# A nanobody against a helix-turn-helix regulator

## The starting design and how it sat

The starting design was a nanobody (VHH) of 124 residues, directed at a helix-turn-helix transcriptional regulator from Corynebacterium diphtheriae, or possibly one domain of it. All structures and binding outcomes described here were computed, and none was measured.

Target sequence: MEKGETTLAKITKNAPTVARALELKPQQSFEELLRTTGLSQGQLKFALDKLQAVGLVVREGGWGVHGTTYHWSAQT

Starting nanobody: QVQLQQSGGGLVQAGGSLRLSCAASGRTSNILITGWFRQAPGKEREFVGGIIVVADYTTYADSVRGRFTISRDDAKATVYLQMNSLKPEDTAVYYCATQTLGGRIGNPRLYRIWGQGTQVTVSS

Co-folded model of the target and the binder:
Amino acid sequence: MEKGETTLAKITKNAPTVARALELKPQQSFEELLRTTGLSQGQLKFALDKLQAVGLVVREGGWGVHGTTYHWSAQT
Amino acid sequence: QVQLQQSGGGLVQAGGSLRLSCAASGRTSNILITGWFRQAPGKEREFVGGIIVVADYTTYADSVRGRFTISRDDAKATVYLQMNSLKPEDTAVYYCATQTLGGRIGNPRLYRIWGQGTQVTVSS
């Protein structure tokens, strides 16, 4: 896990923080991730975009009643 | 289309090592995730470990962490599972598989292309 954090930091500065949050709770909304990571809205969006681009995060939207959620791909 | 060819299994004594290979052919650039699974007789197929290719990020089931290592050779489109400190409970048919759409690495239902399987037998 510490080795994984070094690899994550090469993706983006805040990737390890987002990964830790998602490893504890593998499915979260953007608002939940703001609370669990403590990142600013801009920091979180940038990290999620980078993680999604490399396949570590999958974004799933709900229709109407449900917001978009982010899922940790490395969940075993 | 992607095809997976496995090799490297066999019989080994407890404490020994084996390296399994999973060679991909076809549209290999479409592979987003390669996973290793195993299934012992009478048991359900279980996740062993895998790699999210673009991220170069590996993860493992708790039962093998520290003993098994995934690596790759991109020129050969091949992923390896190095299995060290083998135990009799590691005895199973091992499968590699790939996801081209992405998703949870530990969910076998998200893997559409599977290798043929290779038997690993660890004796006392």

Numbering runs sequentially along each chain and follows no antibody scheme.

The binder's CDR2 supplied most of the contact. Ile52 lay against the target's loop residues Gly55, Leu56, Ser73 and Ala74, while binder Val54 and Ala55 met the target's own Val54, at the end of a helix. Binder Tyr57 spanned target Gly4, Leu8, Leu56, Trp72 and Ala74 and hydrogen-bonded to Glu23. CDR3 ran alongside target Ser73 to Gln75, making backbone hydrogen bonds, and framework Phe47 touched target Thr76.

## CDR2 and CDR3 along the target's loops

The predicted outcome of the first trial, Ile52His, was improved engagement of the target. Histidine kept the isoleucine's contacts and added hydrogen bonds to target Ser73 and the backbone of Gly55. A flat ring with polar nitrogens probably suited a site offering both nonpolar surface and hydrogen-bond partners. In CDR3, Gly103 gained a backbone hydrogen bond to target Ser73, while Gly106 lost its bond to Gln75. This variant became the running best.

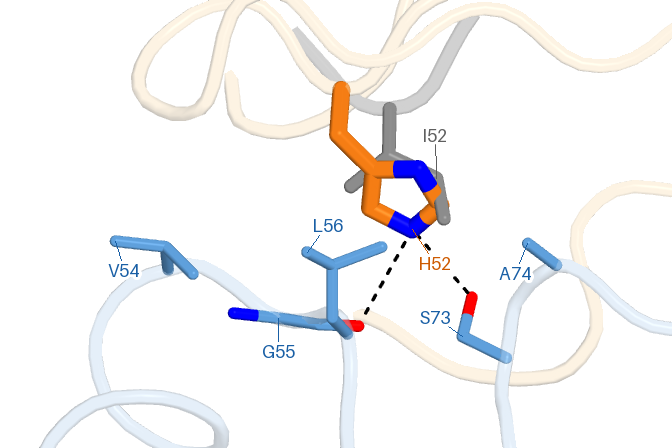
Ile52His beside target Gly55, Leu56, Ser73 and Ala74, with the old side chain gray, the new one orange and target residues blue. In every panel, a dashed line is a polar contact in that particular model; some don't hold up in repeat predictions, and the text doesn't count them.

For His52Val/Gly103Tyr, modelled binding fell below that of the running best. Valine touched only target Gly55 and Leu56, giving up the histidine's hydrogen bonds. Tyrosine reached target Val58 and Glu60, but position 103 lost its backbone bond to Ser73 as CDR3 rearranged its pairing. Either mutation could have been responsible.

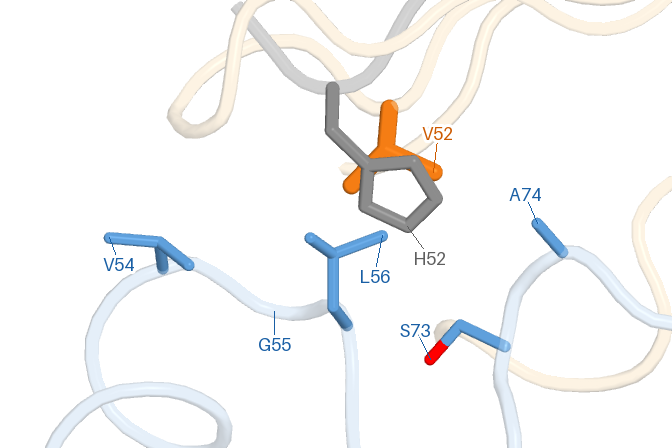
His52Val with target Gly55, Leu56, Ser73 and Ala74.

According to the model, Arg104Ser likely weakened binding greatly. The CDR3 arginine had hydrogen-bonded to the backbone of target Gln75, and with serine the binder could not be placed reliably. Serine may have been too short to reach the target from here.

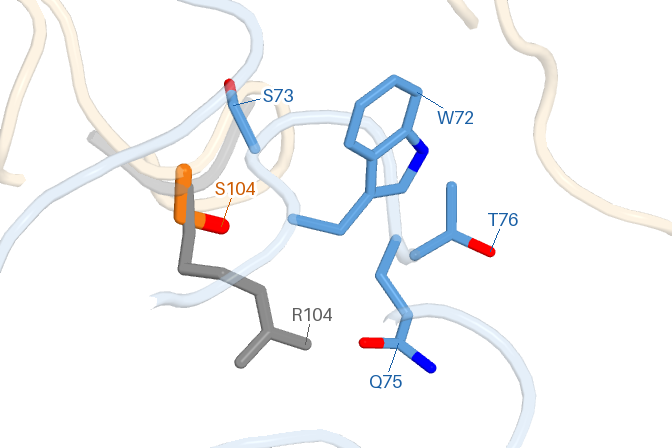
Arg104Ser, laid onto the earlier design's pose, near target Trp72, Ser73 and Gln75.

Carrying Ala55Ile, the binder was expected to bind far less readily. The CDR2 alanine had rested against target Val54 and Leu56, whereas the variant had no dependable placement. Those neighbours were hydrophobic, but there was probably too little room for a larger, branched side chain.

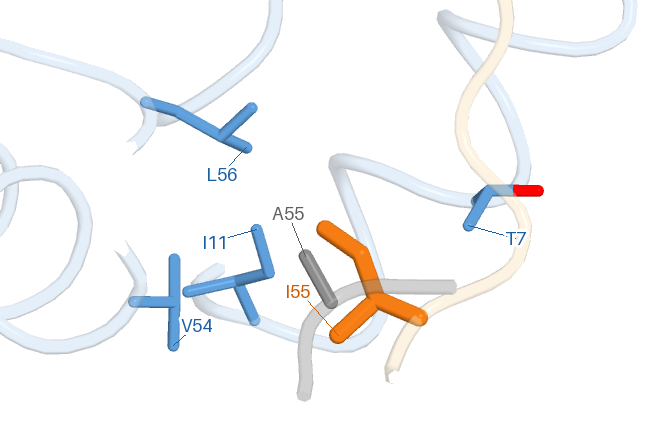
Ala55Ile with target Thr7, Ile11, Val54 and Leu56.

For His52Lys, the prediction was a large loss of affinity, and no convincing complex emerged. Lysine can donate hydrogen bonds, but it is flexible and charged, and it likely could not reproduce the ring's fit between target Gly55 and Ser73.

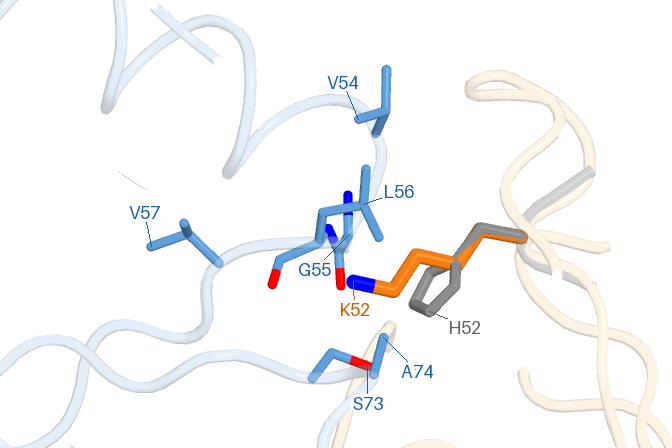
His52Lys, laid onto the earlier design's pose, near target Gly55, Leu56 and Ser73.

## CDR1 and the later residues of CDR2

Following Leu32Phe, the modelled complex showed impaired binding. Phenylalanine touched target Val54 and Gly55, as the CDR1 leucine had, but binder His52 lost its close fit against Gly55. The larger ring may have disturbed that neighbouring contact.

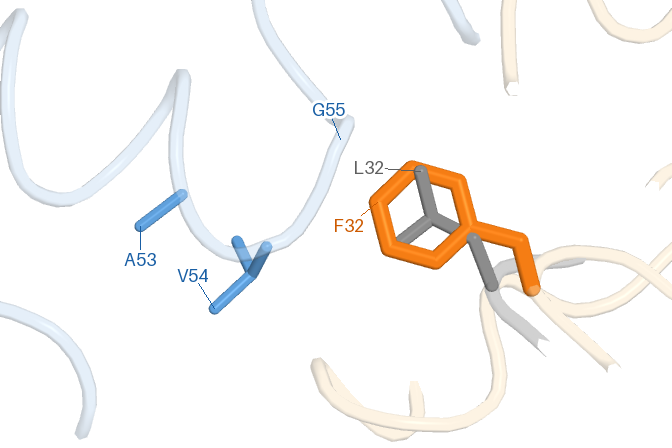
Leu32Phe beside target Ala53, Val54 and Gly55.

The computed outcome of Thr58Val was essentially no change in engagement. Neither residue made lasting contact with the target, so swapping a hydroxyl for a methyl group at this CDR2 position apparently mattered little. The running best still carried Ile52His alone.

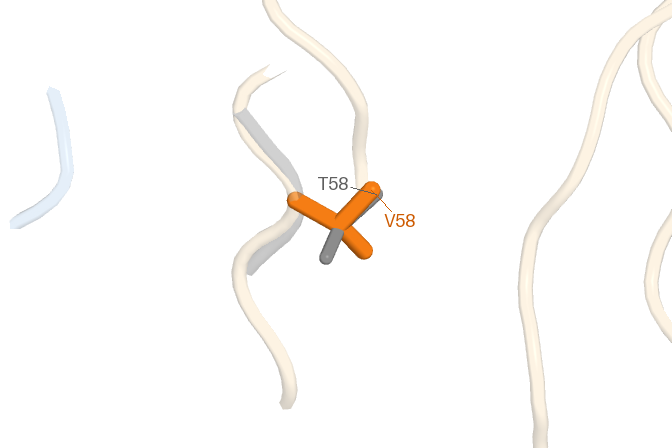
Thr58Val, with no target residue close enough to be drawn.

Predicted binding of Leu32Tyr/Tyr57Asn was far below that of the running best, and the binder's position became uncertain. Tyr57 had covered a broad, mostly nonpolar patch including target Leu8, Leu56 and Trp72, which a small polar asparagine would be unlikely to fill. Position 32 also received an aromatic ring again, so the two effects could not be separated.

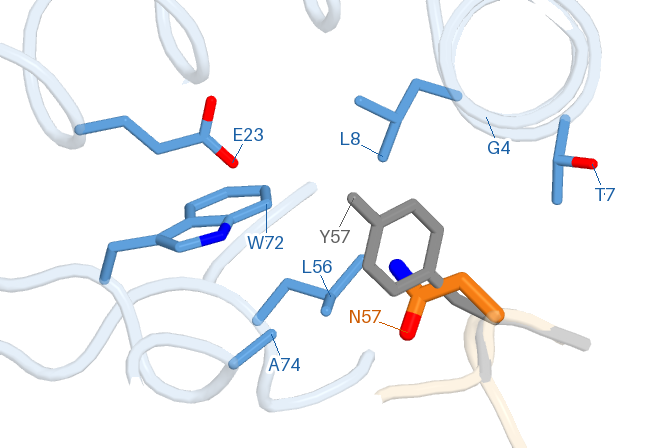
Tyr57Asn, laid onto the earlier design's pose, near target Leu8, Glu23, Leu56 and Trp72.

The model suggested that Tyr57Val/Thr59Ser sharply diminished binding, and it gave no trustworthy arrangement. Valine offered much less surface than tyrosine, and serine lacked the methyl group of the threonine that had touched target Ala74. Both mutations plausibly removed nonpolar contact.

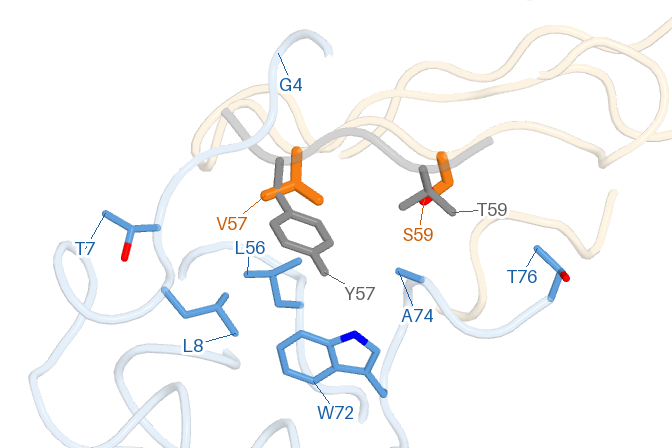
Tyr57Val/Thr59Ser with target Leu8, Leu56, Trp72 and Ala74.

## CDR3 and accompanying positions in CDR2

With Thr58Val/Arg104Met, the binder was predicted to bind more readily. Position 58 remained out of contact. Methionine gave up the arginine's hydrogen bond to target Gln75 and instead lay against Trp72 and Ser73. Since Thr58Val alone had been neutral, the gain most likely came from Met104, whose long, uncharged side chain suits an aromatic neighbour. Read alongside the serine result, this suggested that reach mattered more here than charge. Both mutations joined Ile52His in the running best.

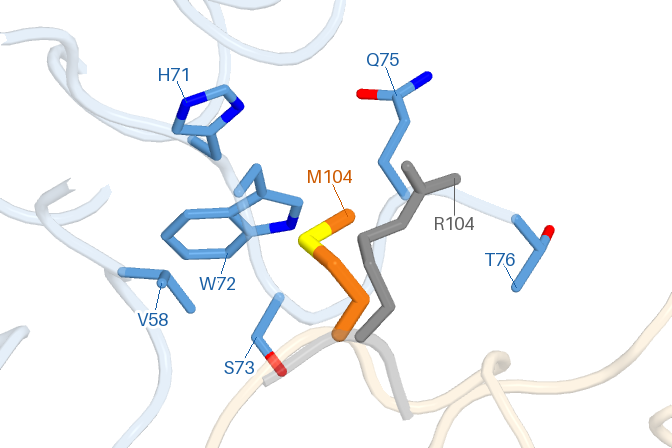
Arg104Met near target Trp72, Ser73 and Gln75.

Asp56Gly/Gly103Ser brought a large predicted loss of affinity, with no well-defined complex. Binder Asp56 had only grazed target Thr7, and Gly103 had bonded to Ser73 through its backbone, so side-chain contacts explained little. Adding a glycine to one loop and removing one from another may have altered the shape of either.

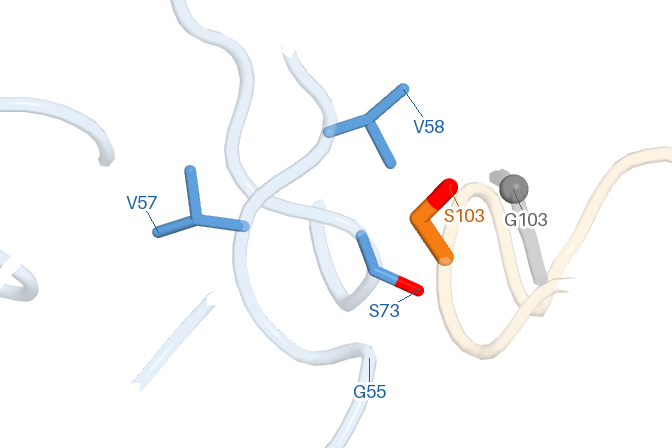
Gly103Ser, laid onto the earlier design's pose, near target Gly55, Val58 and Ser73.

After Val54Tyr/Gly103Leu, the complex showed severely impaired binding in the model. Tyrosine still touched target Val54, and leucine kept the backbone bond to Ser73 while reaching Val58. However, the binder shifted, loosening the fit of its His52 against Gly55, Thr59 against Ala74 and Met104 against Trp72. Added bulk at either position may have displaced it.

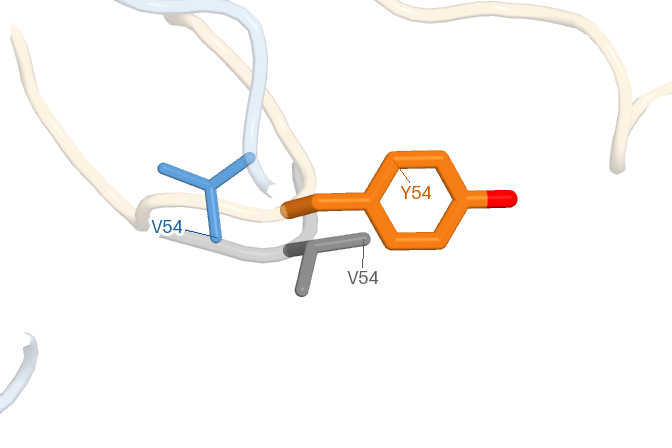
The binder's Val54Tyr beside the target's Val54.

The expected outcome of Gly103Arg was a large loss of engagement. The glycine had held target Ser73 by a backbone hydrogen bond, and the variant could not be positioned with any certainty. This single mutation suggested that the loop needed glycine's small size or backbone freedom, consistent with the paired trials at this position.

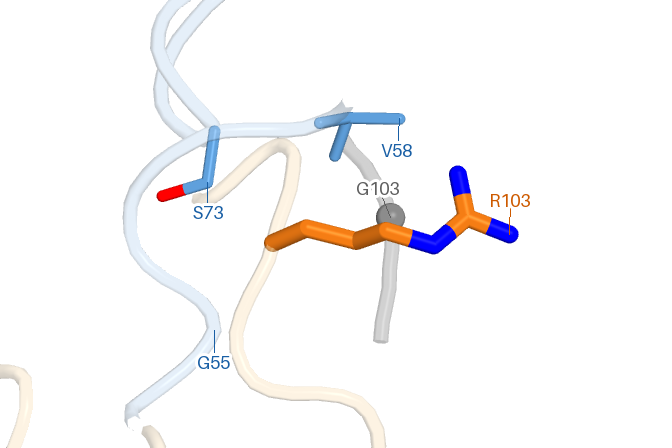
Gly103Arg with target Gly55, Val58 and Ser73.

## Side chains across the three binder loops

For Tyr57Val alone, computed binding was much weaker than for the running best. Tyrosine had touched target Gly4, Leu8, Leu56, Trp72 and Ala74, whereas valine retained only Leu56. Hydrophobic character was apparently insufficient without the ring's reach, which could also account for the earlier losses involving this position.

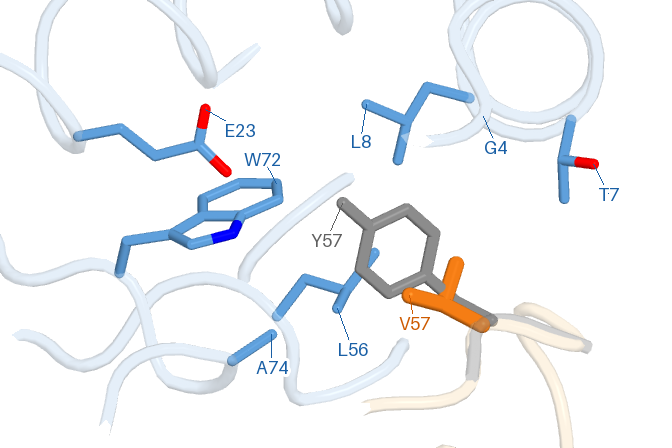
Tyr57Val with target Gly4, Leu8, Leu56, Trp72 and Ala74.

By the model's estimate, Val54Pro/Met104Gly greatly reduced binding and left the placement unresolved. Glycine removed the side chain that had met target Trp72 and Ser73, while proline constrained the CDR2 backbone beside target Val54. Either might have been enough.

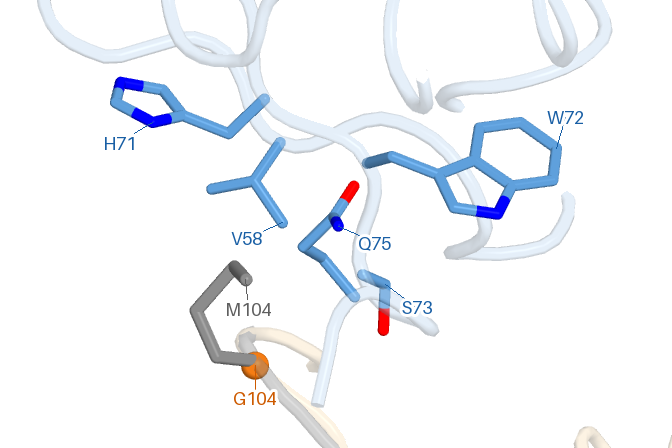
Met104Gly, laid onto the earlier design's pose, near target His71, Trp72 and Ser73.

Bearing Ile33Val/Thr59Asp, the binder was expected to bind much less readily, and no reliable complex was obtained. Ile33 in CDR1 had only brushed target Ser73, while Thr59 had rested on Ala74. A charge beside that alanine may have been unfavorable, although shortening Ile33 could also have affected the binder's own structure.

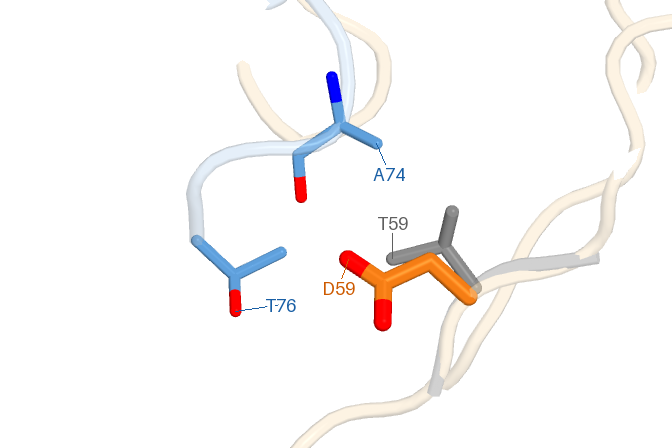
Thr59Asp, laid onto the earlier design's pose, near target Ala74 and Thr76.

For Leu32Ser, the prediction was a loss of affinity. Leucine had touched target Val54, and serine made no steady contact. Together with the phenylalanine result, this pointed to a preference for a medium-sized aliphatic side chain.

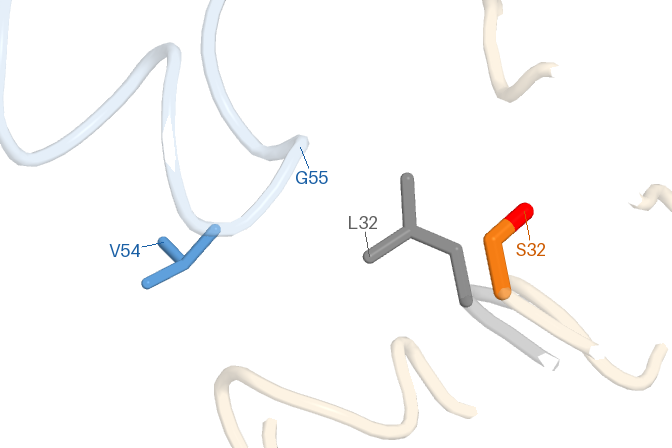
Leu32Ser beside target Val54 and Gly55.

Following Ala55Pro/Gly103Leu, modelled binding was heavily impaired, with no settled placement. Proline could have distorted CDR2 where alanine had fitted against target Val54 and Leu56, and leucine again replaced the CDR3 glycine. Their individual effects remained unknown.

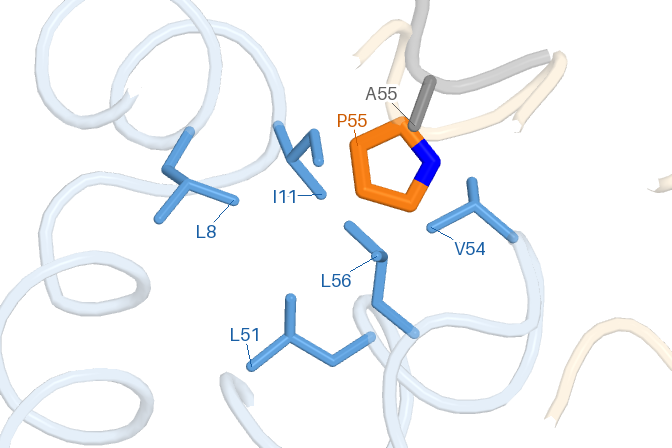
Ala55Pro, laid onto the earlier design's pose, near target Leu8, Ile11, Val54 and Leu56.

## The whole interface

The best design overall was Ile52His/Thr58Val/Arg104Met. It was predicted to bind far better than the starting design, with moderate confidence in the modelled interface.

Final nanobody: QVQLQQSGGGLVQAGGSLRLSCAASGRTSNILITGWFRQAPGKEREFVGGIHVVADYVTYADSVRGRFTISRDDAKATVYLQMNSLKPEDTAVYYCATQTLGGMIGNPRLYRIWGQGTQVTVSS

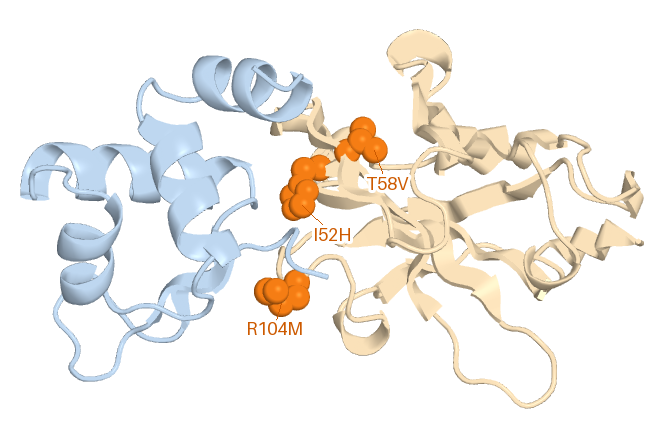
The final complex, with the target pale blue, the binder pale orange and the side chains at positions 52, 58 and 104 as orange spheres.

The predictions favored an interface carried by CDR2 and CDR3. They favored histidine at binder position 52, hydrogen-bonding to target Gly55 and Ser73, and a broad tyrosine ring at 57, covering Leu8, Leu56 and Trp72. Position 104 did best with a long, uncharged methionine against target Trp72. Small residues were preferred where space appeared limited: alanine at 55, and glycine at 103, whose backbone engaged target Ser73 along with that of Ile105. At the edge, leucine at 32 suited target Val54, while position 58 accepted either threonine or valine.

The predictions argued against lysine at 52, short side chains at 57 or 104, added bulk at 55 or 103, and phenylalanine or serine at 32. They gave weaker support for keeping binder Ile33, Val54, Asp56 and Thr59, because those were changed only in pairs.